The target is a DUF6314 domain-containing protein from Frigoribacterium: MDTLALLLGRWRVERRVLDHRTGDETVFAGTAVVEEARSGSAPGATYVEDGELSRGEHRSPAGRRLTYHPRPDGALDVRFADGRRFVDLDLRSGAWEAHHPCAPDSYLVETEVVSPTSFVERWTVRGPAKSYDATTTYTRTP

The starting design is a 93-residue helical minibinder: MEIEFKSVEEKIEALKKLGLKPELLIKVKIALSHDFEPGEKMQEIIVENVIEKQGQSEELRKAFEEFKKSEKFKKGSFSNFLSFLVKVVRKNR

Computed backbone of the complex, before any changes:
């Protein structure tokens, strides 16, 4: 199954962030929708997540927006909503590891397909003012 | 986009200058510090709080509804929202 076809649809999203500088744990719970979209002549998709972010007593609505841009080699370019490149992604073999080239911060993103309806994503983030790990579980919903 | 924000602190300072309540500043800071974005729901909350602090403005509400229909909103980050908000507040002064 190609990577975009796997990602299309609706997902339950659970994300846990452990901040190594503060010891704080932040939890996100929500939904994501991946839908086909065209930008001019180029096919692709949008990723939109919405949910609630919790840390201690603080709760707030939060989200994330990304775009997916298929490449001729079968991988996806993943971009921030403003068009800046983030990582590439290729799940045809069931797992992928990518780096975000963003000095002074370093992002390692590891994605693993667990089943046709579930995948896990791990971020390892290090920089002068950042040090956190995040684990996200995606479960397909109807 | 004419206004750029290079850090979480710059974004928080801009919101503080607009008069955002301290408890909302904390929530935005938590999100931005871990690479989340305050989405549409949080943006609505921010707009209403800014209206309370800057004085009631039909123009700001109307402008935000138009912003939500724009390509900048559909594609944009929190920075696009914040740039929009600063510009509209400046225009109405």
């Amino acid at each position: 199954m190609d990577t975009l076809a796997l990602l299309l649809g609706r997902w339950r999203v659970e994300r846990r962030v452990l901040d190594h500088r503060t010891g704080d744990e932040t939890v996100f719970a929500g939904t994501a929708v991946v839908e086909e979209a065209r930008s001019g002549s180029a096919p692709g998709a949008t990723y939109v997540e919405d949910g609630e972010l919790s840390r201690g007593e603080h709760r707030s609505p939060a989200g994330r927006r990304l775009t997916y841009h298929p490449r001729p080699d079968g991988a996806l370019d993943v971009r921030f909503a403003d068009g800046r490149r983030f990582v590439d992604l290729d799940l045809r073999s069931g797992a992928w590891e990518a780096h975000h080239p963003c000095a002074p911060d370093s992002y390692l993103v590891e994605t693993e397909v667990v089943s046709p309806t579930s995948f896990v994503e791990r971020w390892t983030v290090r920089g002068p003012a950042k040090s956190y790990d995040a684990t996200t579980t995606y479960t397909r919903t109807p | 986009m004419e206004i750029e924000f290079k850090s979480v602190e710059e974004k928080i300072e801009a919101l503080k200058k607009l008069g955002l309540k301290p408890e909302l500043l904390i929530k935005v800071k938590i999100a931005l510090s871990h690479d989340f974005e305050p989405g549409e729901k949080m943006q609505e909350i921010i707009v209403e709080n800014v209206i309370e602090k800057q004085g009631q403005s039909e123009e700001l509400r109307k402008a935000f509804e138009e912003f939500k229909k724009s390509e900048k909103f559909k594609k944009g980050s929190f920075s696009n929202f914040l740039s929009f908000l600063v510009k509209v507040v400046r225009k109405n002064r």

The site lies mostly on the target's strands. Target residues H58 to R65 offer both side chains and backbone groups, with L53 alongside, while Y107, W123, K130 and Y132 form an aromatic patch with a positive charge. The binder meets this surface with helix 2, the following loop, helix 3 and the end of helix 5.

All structures and all effects of sequence changes here are inferred by computation, not measured. Each mutant is made from, and compared with, the best design so far, called the incumbent.

The first mutant is D35S/F36I/E37Q/F73V. Binder D35 forms a salt bridge with target K130 and hydrogen bonds with Y107, Y132 and, through its backbone, R64. F36 rests against target R15, F28, L53 and A62, E37 pairs its backbone with target G63, and F73 grazes target R65. This variant is predicted to lose a great deal of affinity. It has no reliable placement on the target, perhaps because serine is too short to replace the aspartate and lacks its charge.

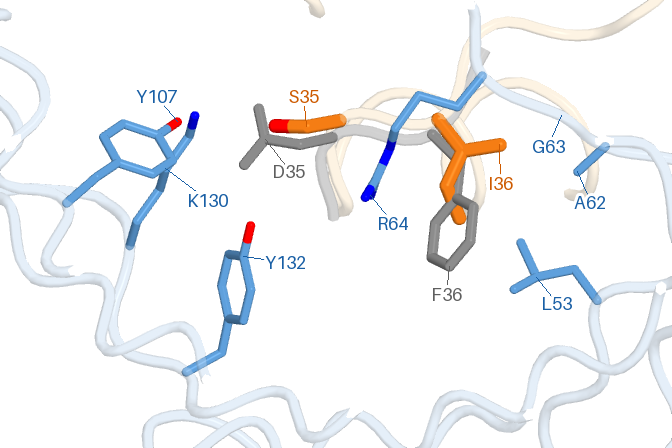
F36I and D35S laid onto the earlier pose near target L53, Y107, K130 and Y132, with old side chains gray, new ones orange and target residues blue. Here and below, any dashes link polar atoms that lie close in one sampled model; the text counts only contacts that most of the models share.

D35V/K41I changes the same aspartate along with K41, which leans on target P61 from helix 3. The pair pushes predicted binding sharply downward, leaving the complex uncertain. A valine side chain can form neither hydrogen bonds nor a salt bridge, which may explain the drop.

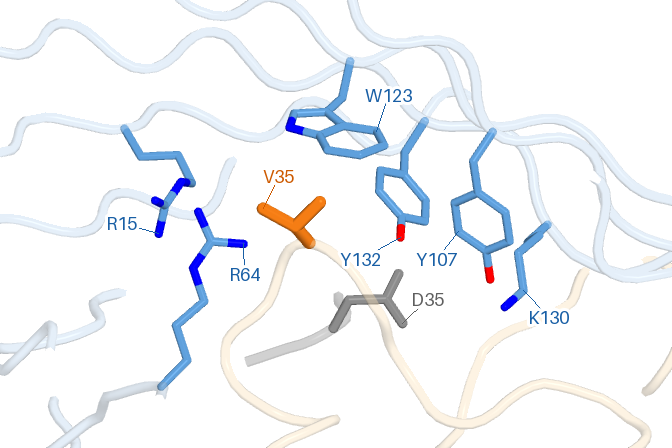
D35V beside target Y107, W123, K130 and Y132.

In I30M/D35L/F36Y/K74I, two loop changes join changes at I30, which contacts target L53, R55 and H58, and K74, whose backbone bonds to target R65. The set weakens modelled affinity. M30 adds contact with target S60, Y36 gains a hydrogen bond to target R15, and L35 lies against target F86 and Y107. However, the aspartate's polar network disappears, as do the bonds from binder H34 to target D19 and from position 74 to target R65. The added contacts apparently cannot repay those losses.

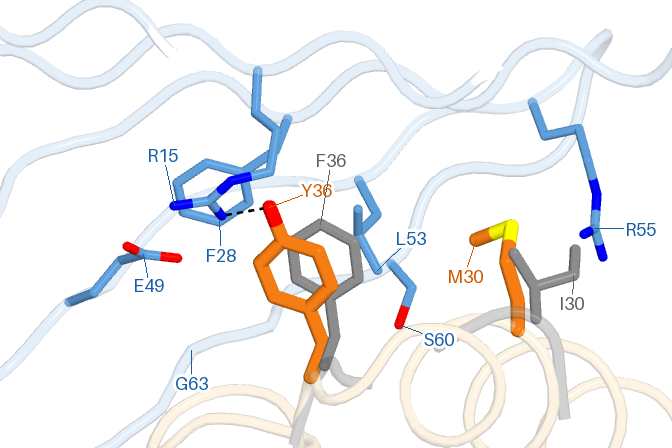
F36Y and I30M with target R15, F28, L53, R55 and S60.

K74Y/G76E pairs another change at K74 with one at G76, a loop residue that skims target R65 and A81. Per the model, this probably does not alter affinity appreciably, and the incumbent stays. E76 forms a salt bridge with target R65, while Y74 loses the backbone bond to it. One interaction may simply be offsetting the other.

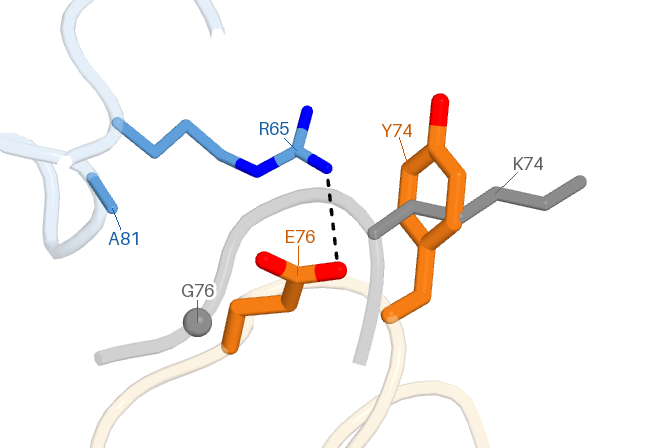
G76E and K74Y near target R65 and A81.

K27E/F36V/E37Y/G76F alters three loop positions and reverses the charge of K27, which lies along target R59 and S60 and bonds to the R59 backbone. In the prediction, this mutant underperforms the incumbent. Glutamate cannot donate a hydrogen bond as lysine does, but without a dependable bound structure the cause remains open.

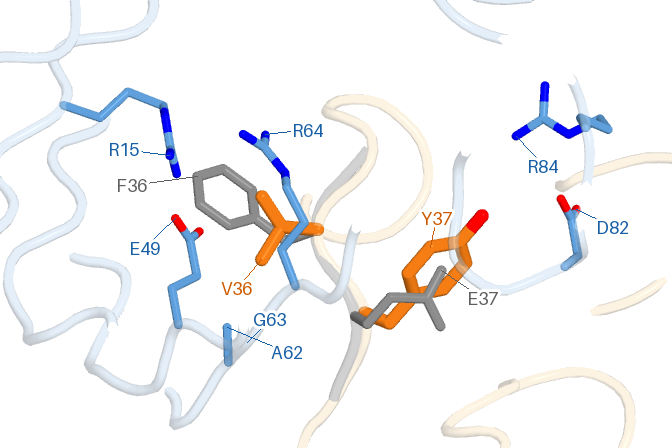
F36V and E37Y with target R15, A62, G63 and R64.

D35T/E37L replaces the binder's partners for target K130 and G63. Predicted binding is severely impaired, and no clear binding position emerges. Threonine can hydrogen bond, so the result hints that a hydroxyl is a poor substitute for a carboxylate here, though E37L may contribute.

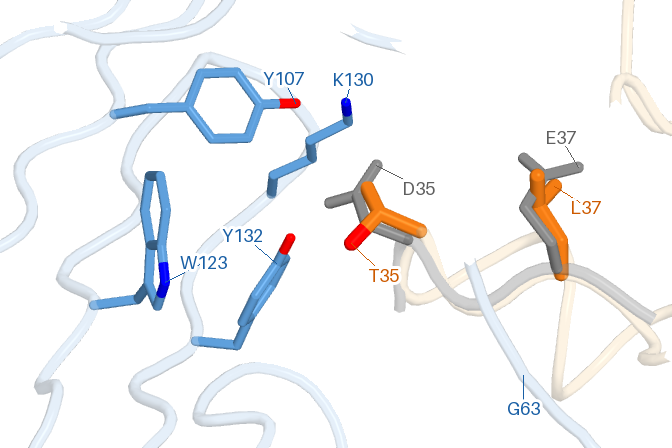
D35T and E37L near target G63, Y107, K130 and Y132.

I26K/D35G puts a charge at I26, which sits against target H58, and removes the side chain that reaches target K130. The variant loses much of its computed affinity, and its contacts cannot be assigned. Glycine offers the target's tyrosines no side chain to bond with and may also loosen the loop.

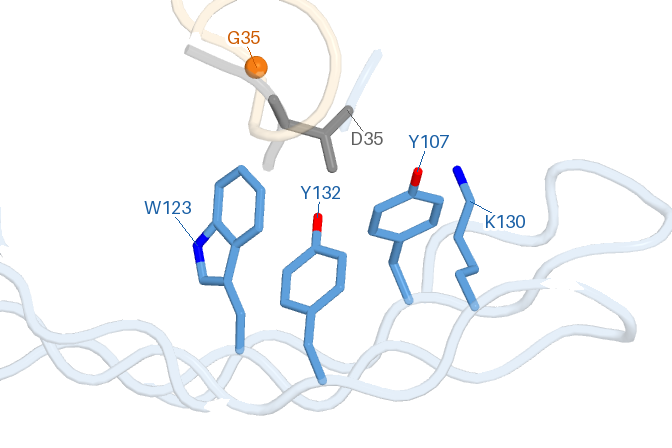
D35G beside target Y107, W123, K130 and Y132.

I26T/H34G/D35V/K74Q revisits three positions and adds H34, which touches target V17 and Y132 and hydrogen bonds to D19. Together these changes drive expected binding far downward. The model finds no trustworthy arrangement, plausibly because two neighboring polar anchors vanish at once.

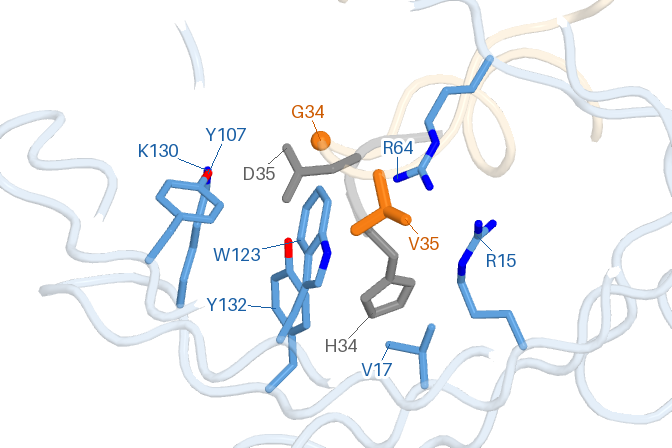
D35V and H34G with target V17, Y107, K130 and Y132.

K27R/A31S/D35N/F73Y changes the residues facing target R59, L53, K130 and R65, respectively, with A31 and F73 making only glancing contact. The combination greatly weakens predicted affinity and leaves the binding position unresolved. Asparagine has nearly the shape of aspartate but no charge, which suggests that the charge matters, although any of the other changes could share the blame.

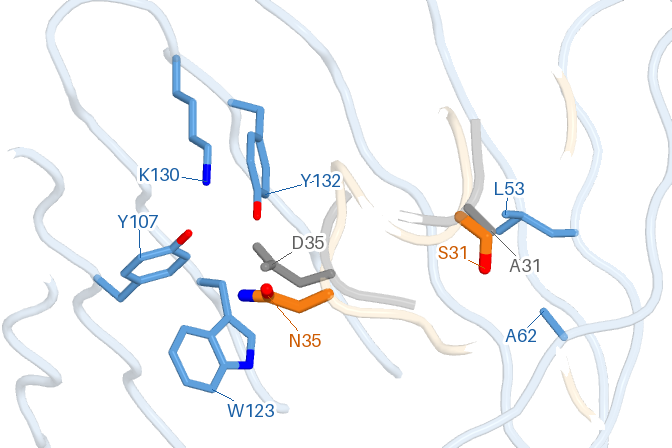
D35N and A31S near target L53, Y107, K130 and Y132.

E37K/I45R/K74R/S77G changes the residues whose backbones bond to target G63 and R65, plus I45 and S77, which brush target P61 and A81. According to the model, it probably lowers affinity by a wide margin. No credible complex results, even with D35 intact. The added positive charge may be unwelcome on a site so rich in arginine.

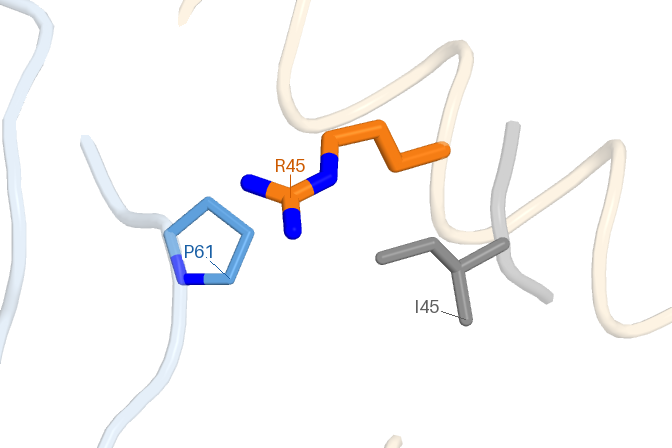
I45R laid onto the earlier pose, next to target P61.

F36I/Q56L/K74R/K75R removes the ring that meets target R15, F28, L53 and A62. It also changes Q56, which has no lasting target contact, and the lysines beside target R65 and A81. This mutant's predicted binding outperforms the incumbent's, and all four changes carry forward. I36 contacts target L53 and G63, R74 keeps the backbone bond to target R65, R75 stays marginal, and L56 makes no steady contact.

These contacts do not clearly explain the gain. Notice, though, that F36I and K74R each appear in an earlier losing mutant: a poor combination does not condemn all its members.

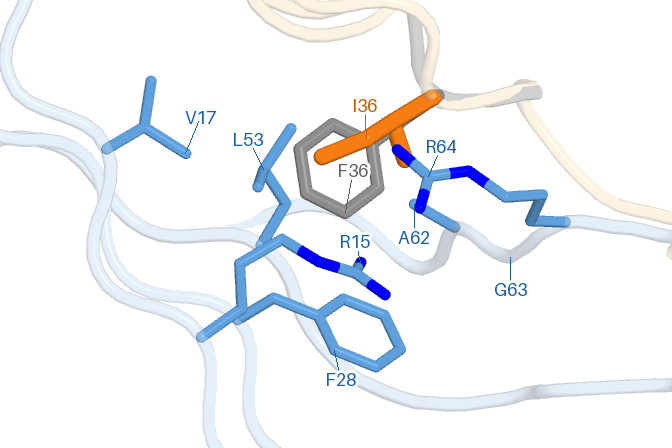
F36I among target R15, F28, L53, A62 and G63.

E9G/L32I/K41E/M42L changes K41 and M42, both resting on target P61, along with L32, which grazes target K130, and E9, which has no steady partner on the target. Modelled binding is badly impaired, with no reliable geometry to inspect. The fit around target P61 may suffer, or glycine may destabilize binder helix 1.

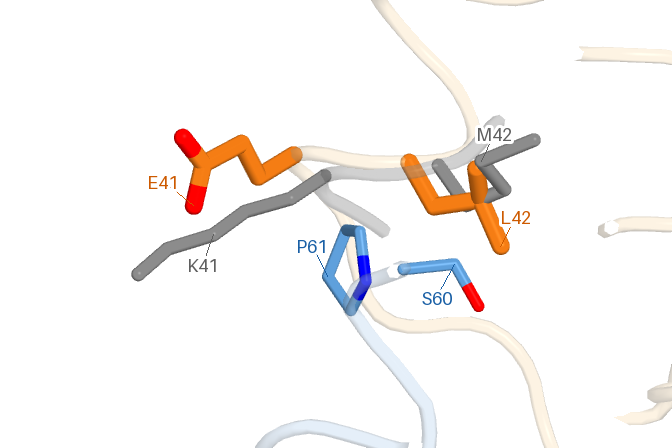
M42L and K41E laid onto the earlier pose, by target S60 and P61.

D35L/I36Y replaces the aspartate at target K130 and the isoleucine at target L53 and G63. The variant suffers a large loss of predicted affinity and cannot be placed with confidence. L35 with Y36 has now lost in two backgrounds, consistent with a need for the carboxylate, though the tyrosine's effect is not separated out.

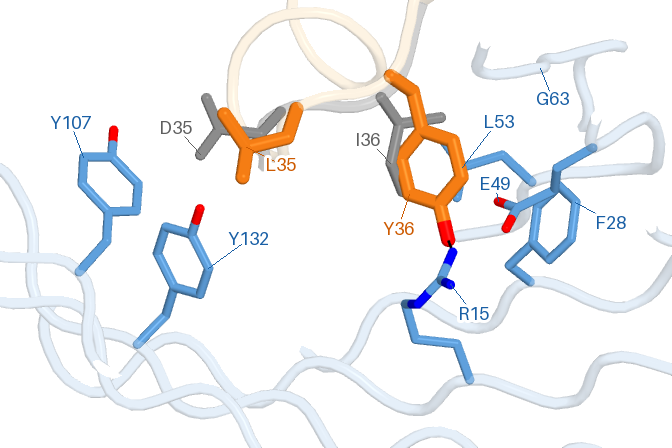
I36Y and D35L with target R15, F28, L53, Y107 and Y132.

V28A/G39S trims V28, a helix 2 residue without steady target contact, and adds a side chain at G39, which lightly touches target P61 and A62. The pair pushes predicted binding strongly upward, making this the new incumbent. S39 settles against both target residues and forms a backbone-to-backbone hydrogen bond with P61. Binder K27 gains contact with target H58, and M42 with target S60, while A28 still has none. Serine is less flexible than glycine and may hold the loop in a shape that suits the strand, but V28A could also help indirectly.

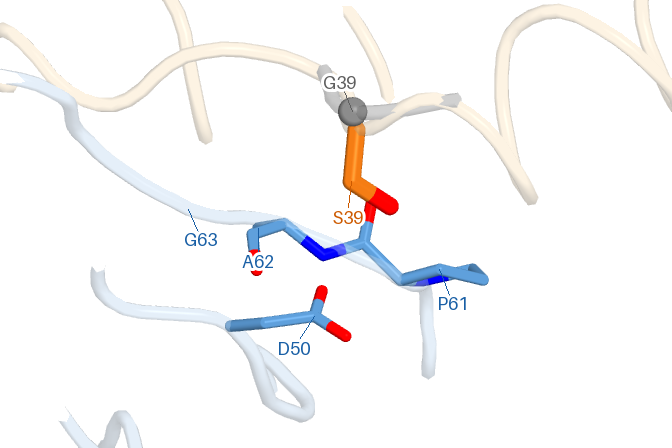
G39S near target D50, P61, A62 and G63.

P38I/I45W/R75I/G76Q enlarges I45, now resting on target P61. It also changes three peripheral residues: P38 by target P61 and A62, and R75 and G76 by target R65. The set sharply weakens computed affinity, and the bound arrangement becomes doubtful. Tryptophan may be too bulky, and replacing proline and glycine may disturb the binder's loop shapes.

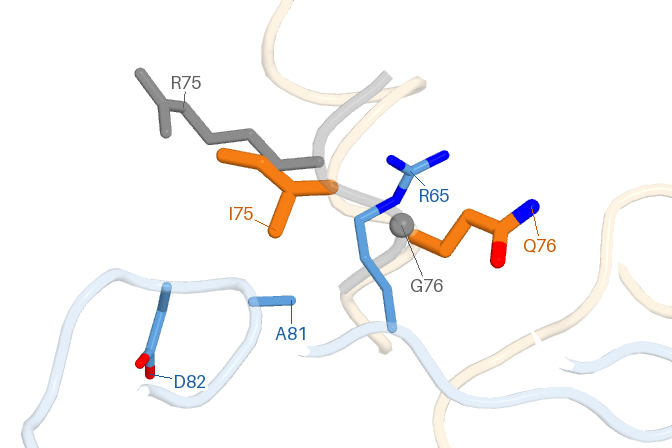
G76Q and R75I with target R65, A81 and D82.

K27R/E37K changes the lysine lying along target H58, R59 and S60 and the glutamate paired with target G63. The model indicates that affinity probably falls a long way, and it offers no dependable contacts. E37 bonds through its backbone, which lysine could also do, so an effect there might come from charge or loop shape. K27R could equally be responsible.

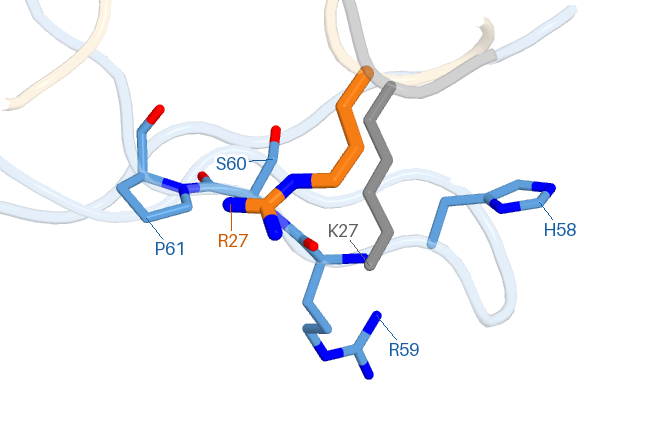
K27R laid onto the earlier pose, along target H58, R59, S60 and P61.

S33D/S39N changes S33, at the fringe of target K130 and Y132, and S39, which contacts target P61 and A62. This mutant is predicted to outperform the incumbent, and both changes are kept. N39 gives up the backbone bond to target P61 but stays against it, and hydrogen bonds to target D50 and the A62 backbone. Binder D35 gains contact with target W123, I36 shifts from target L53 toward A62 and G63, and K27 leaves target H58. The longer reach of asparagine's amide may explain the gain. D33 remains peripheral, though its charge could attract target K130.

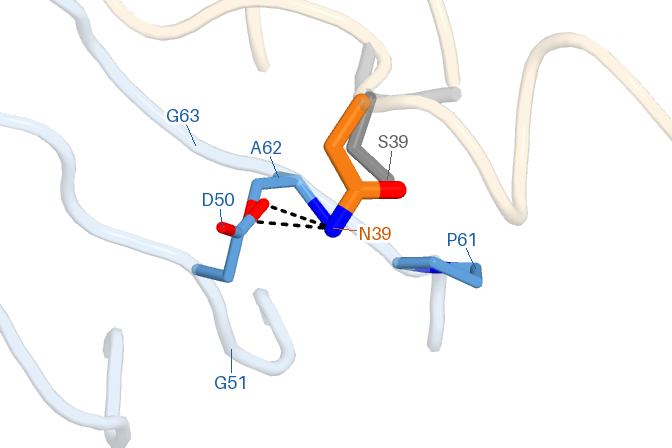
S39N among target D50, G51, P61, A62 and G63.

The best design overall carries V28A/S33D/F36I/G39N/Q56L/K74R/K75R. Its interface is modelled with confidence, and its predicted binding is far better than that of the starting design.

Its sequence is: MEIEFKSVEEKIEALKKLGLKPELLIKAKIALDHDIEPNEKMQEIIVENVIEKQGLSEELRKAFEEFKKSEKFRRGSFSNFLSFLVKVVRKNR

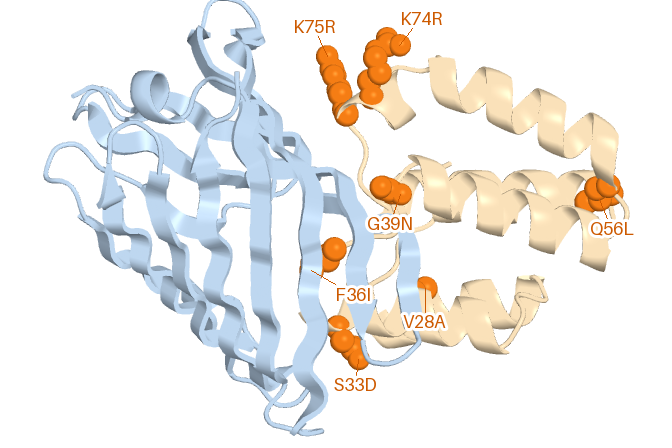
The final complex, with the target pale blue, the binder pale orange and side chains that differ from the start as orange spheres.

Against this target, the predictions most consistently favor an aspartate at binder position 35, where it meets target K130, Y107 and Y132. Every mutant that replaces it fares worse, although none changes it alone. Beside it, the favored binder keeps H34 for target D19 and Y132, a hydrophobic isoleucine at 36, and E37 with its backbone paired to target G63. At binder position 39, the predictions favor a small polar residue, serine or asparagine, that can hydrogen bond to the target strand around P61 and A62.

Packing supports this polar core. Binder I26 and I30 together cover target L53, R55 and H58, K27 bonds to the backbone of target R59, and K41, M42 and I45 surround target P61. Lysine or arginine at binder position 74 preserves the backbone bond to target R65. With the caution that all changes come in groups, the predictions argue against neutral replacements for D35, positive charge at 37 or 45, substitutions at K27, and bulky or charge-reversing changes in the helix that rests on target P61.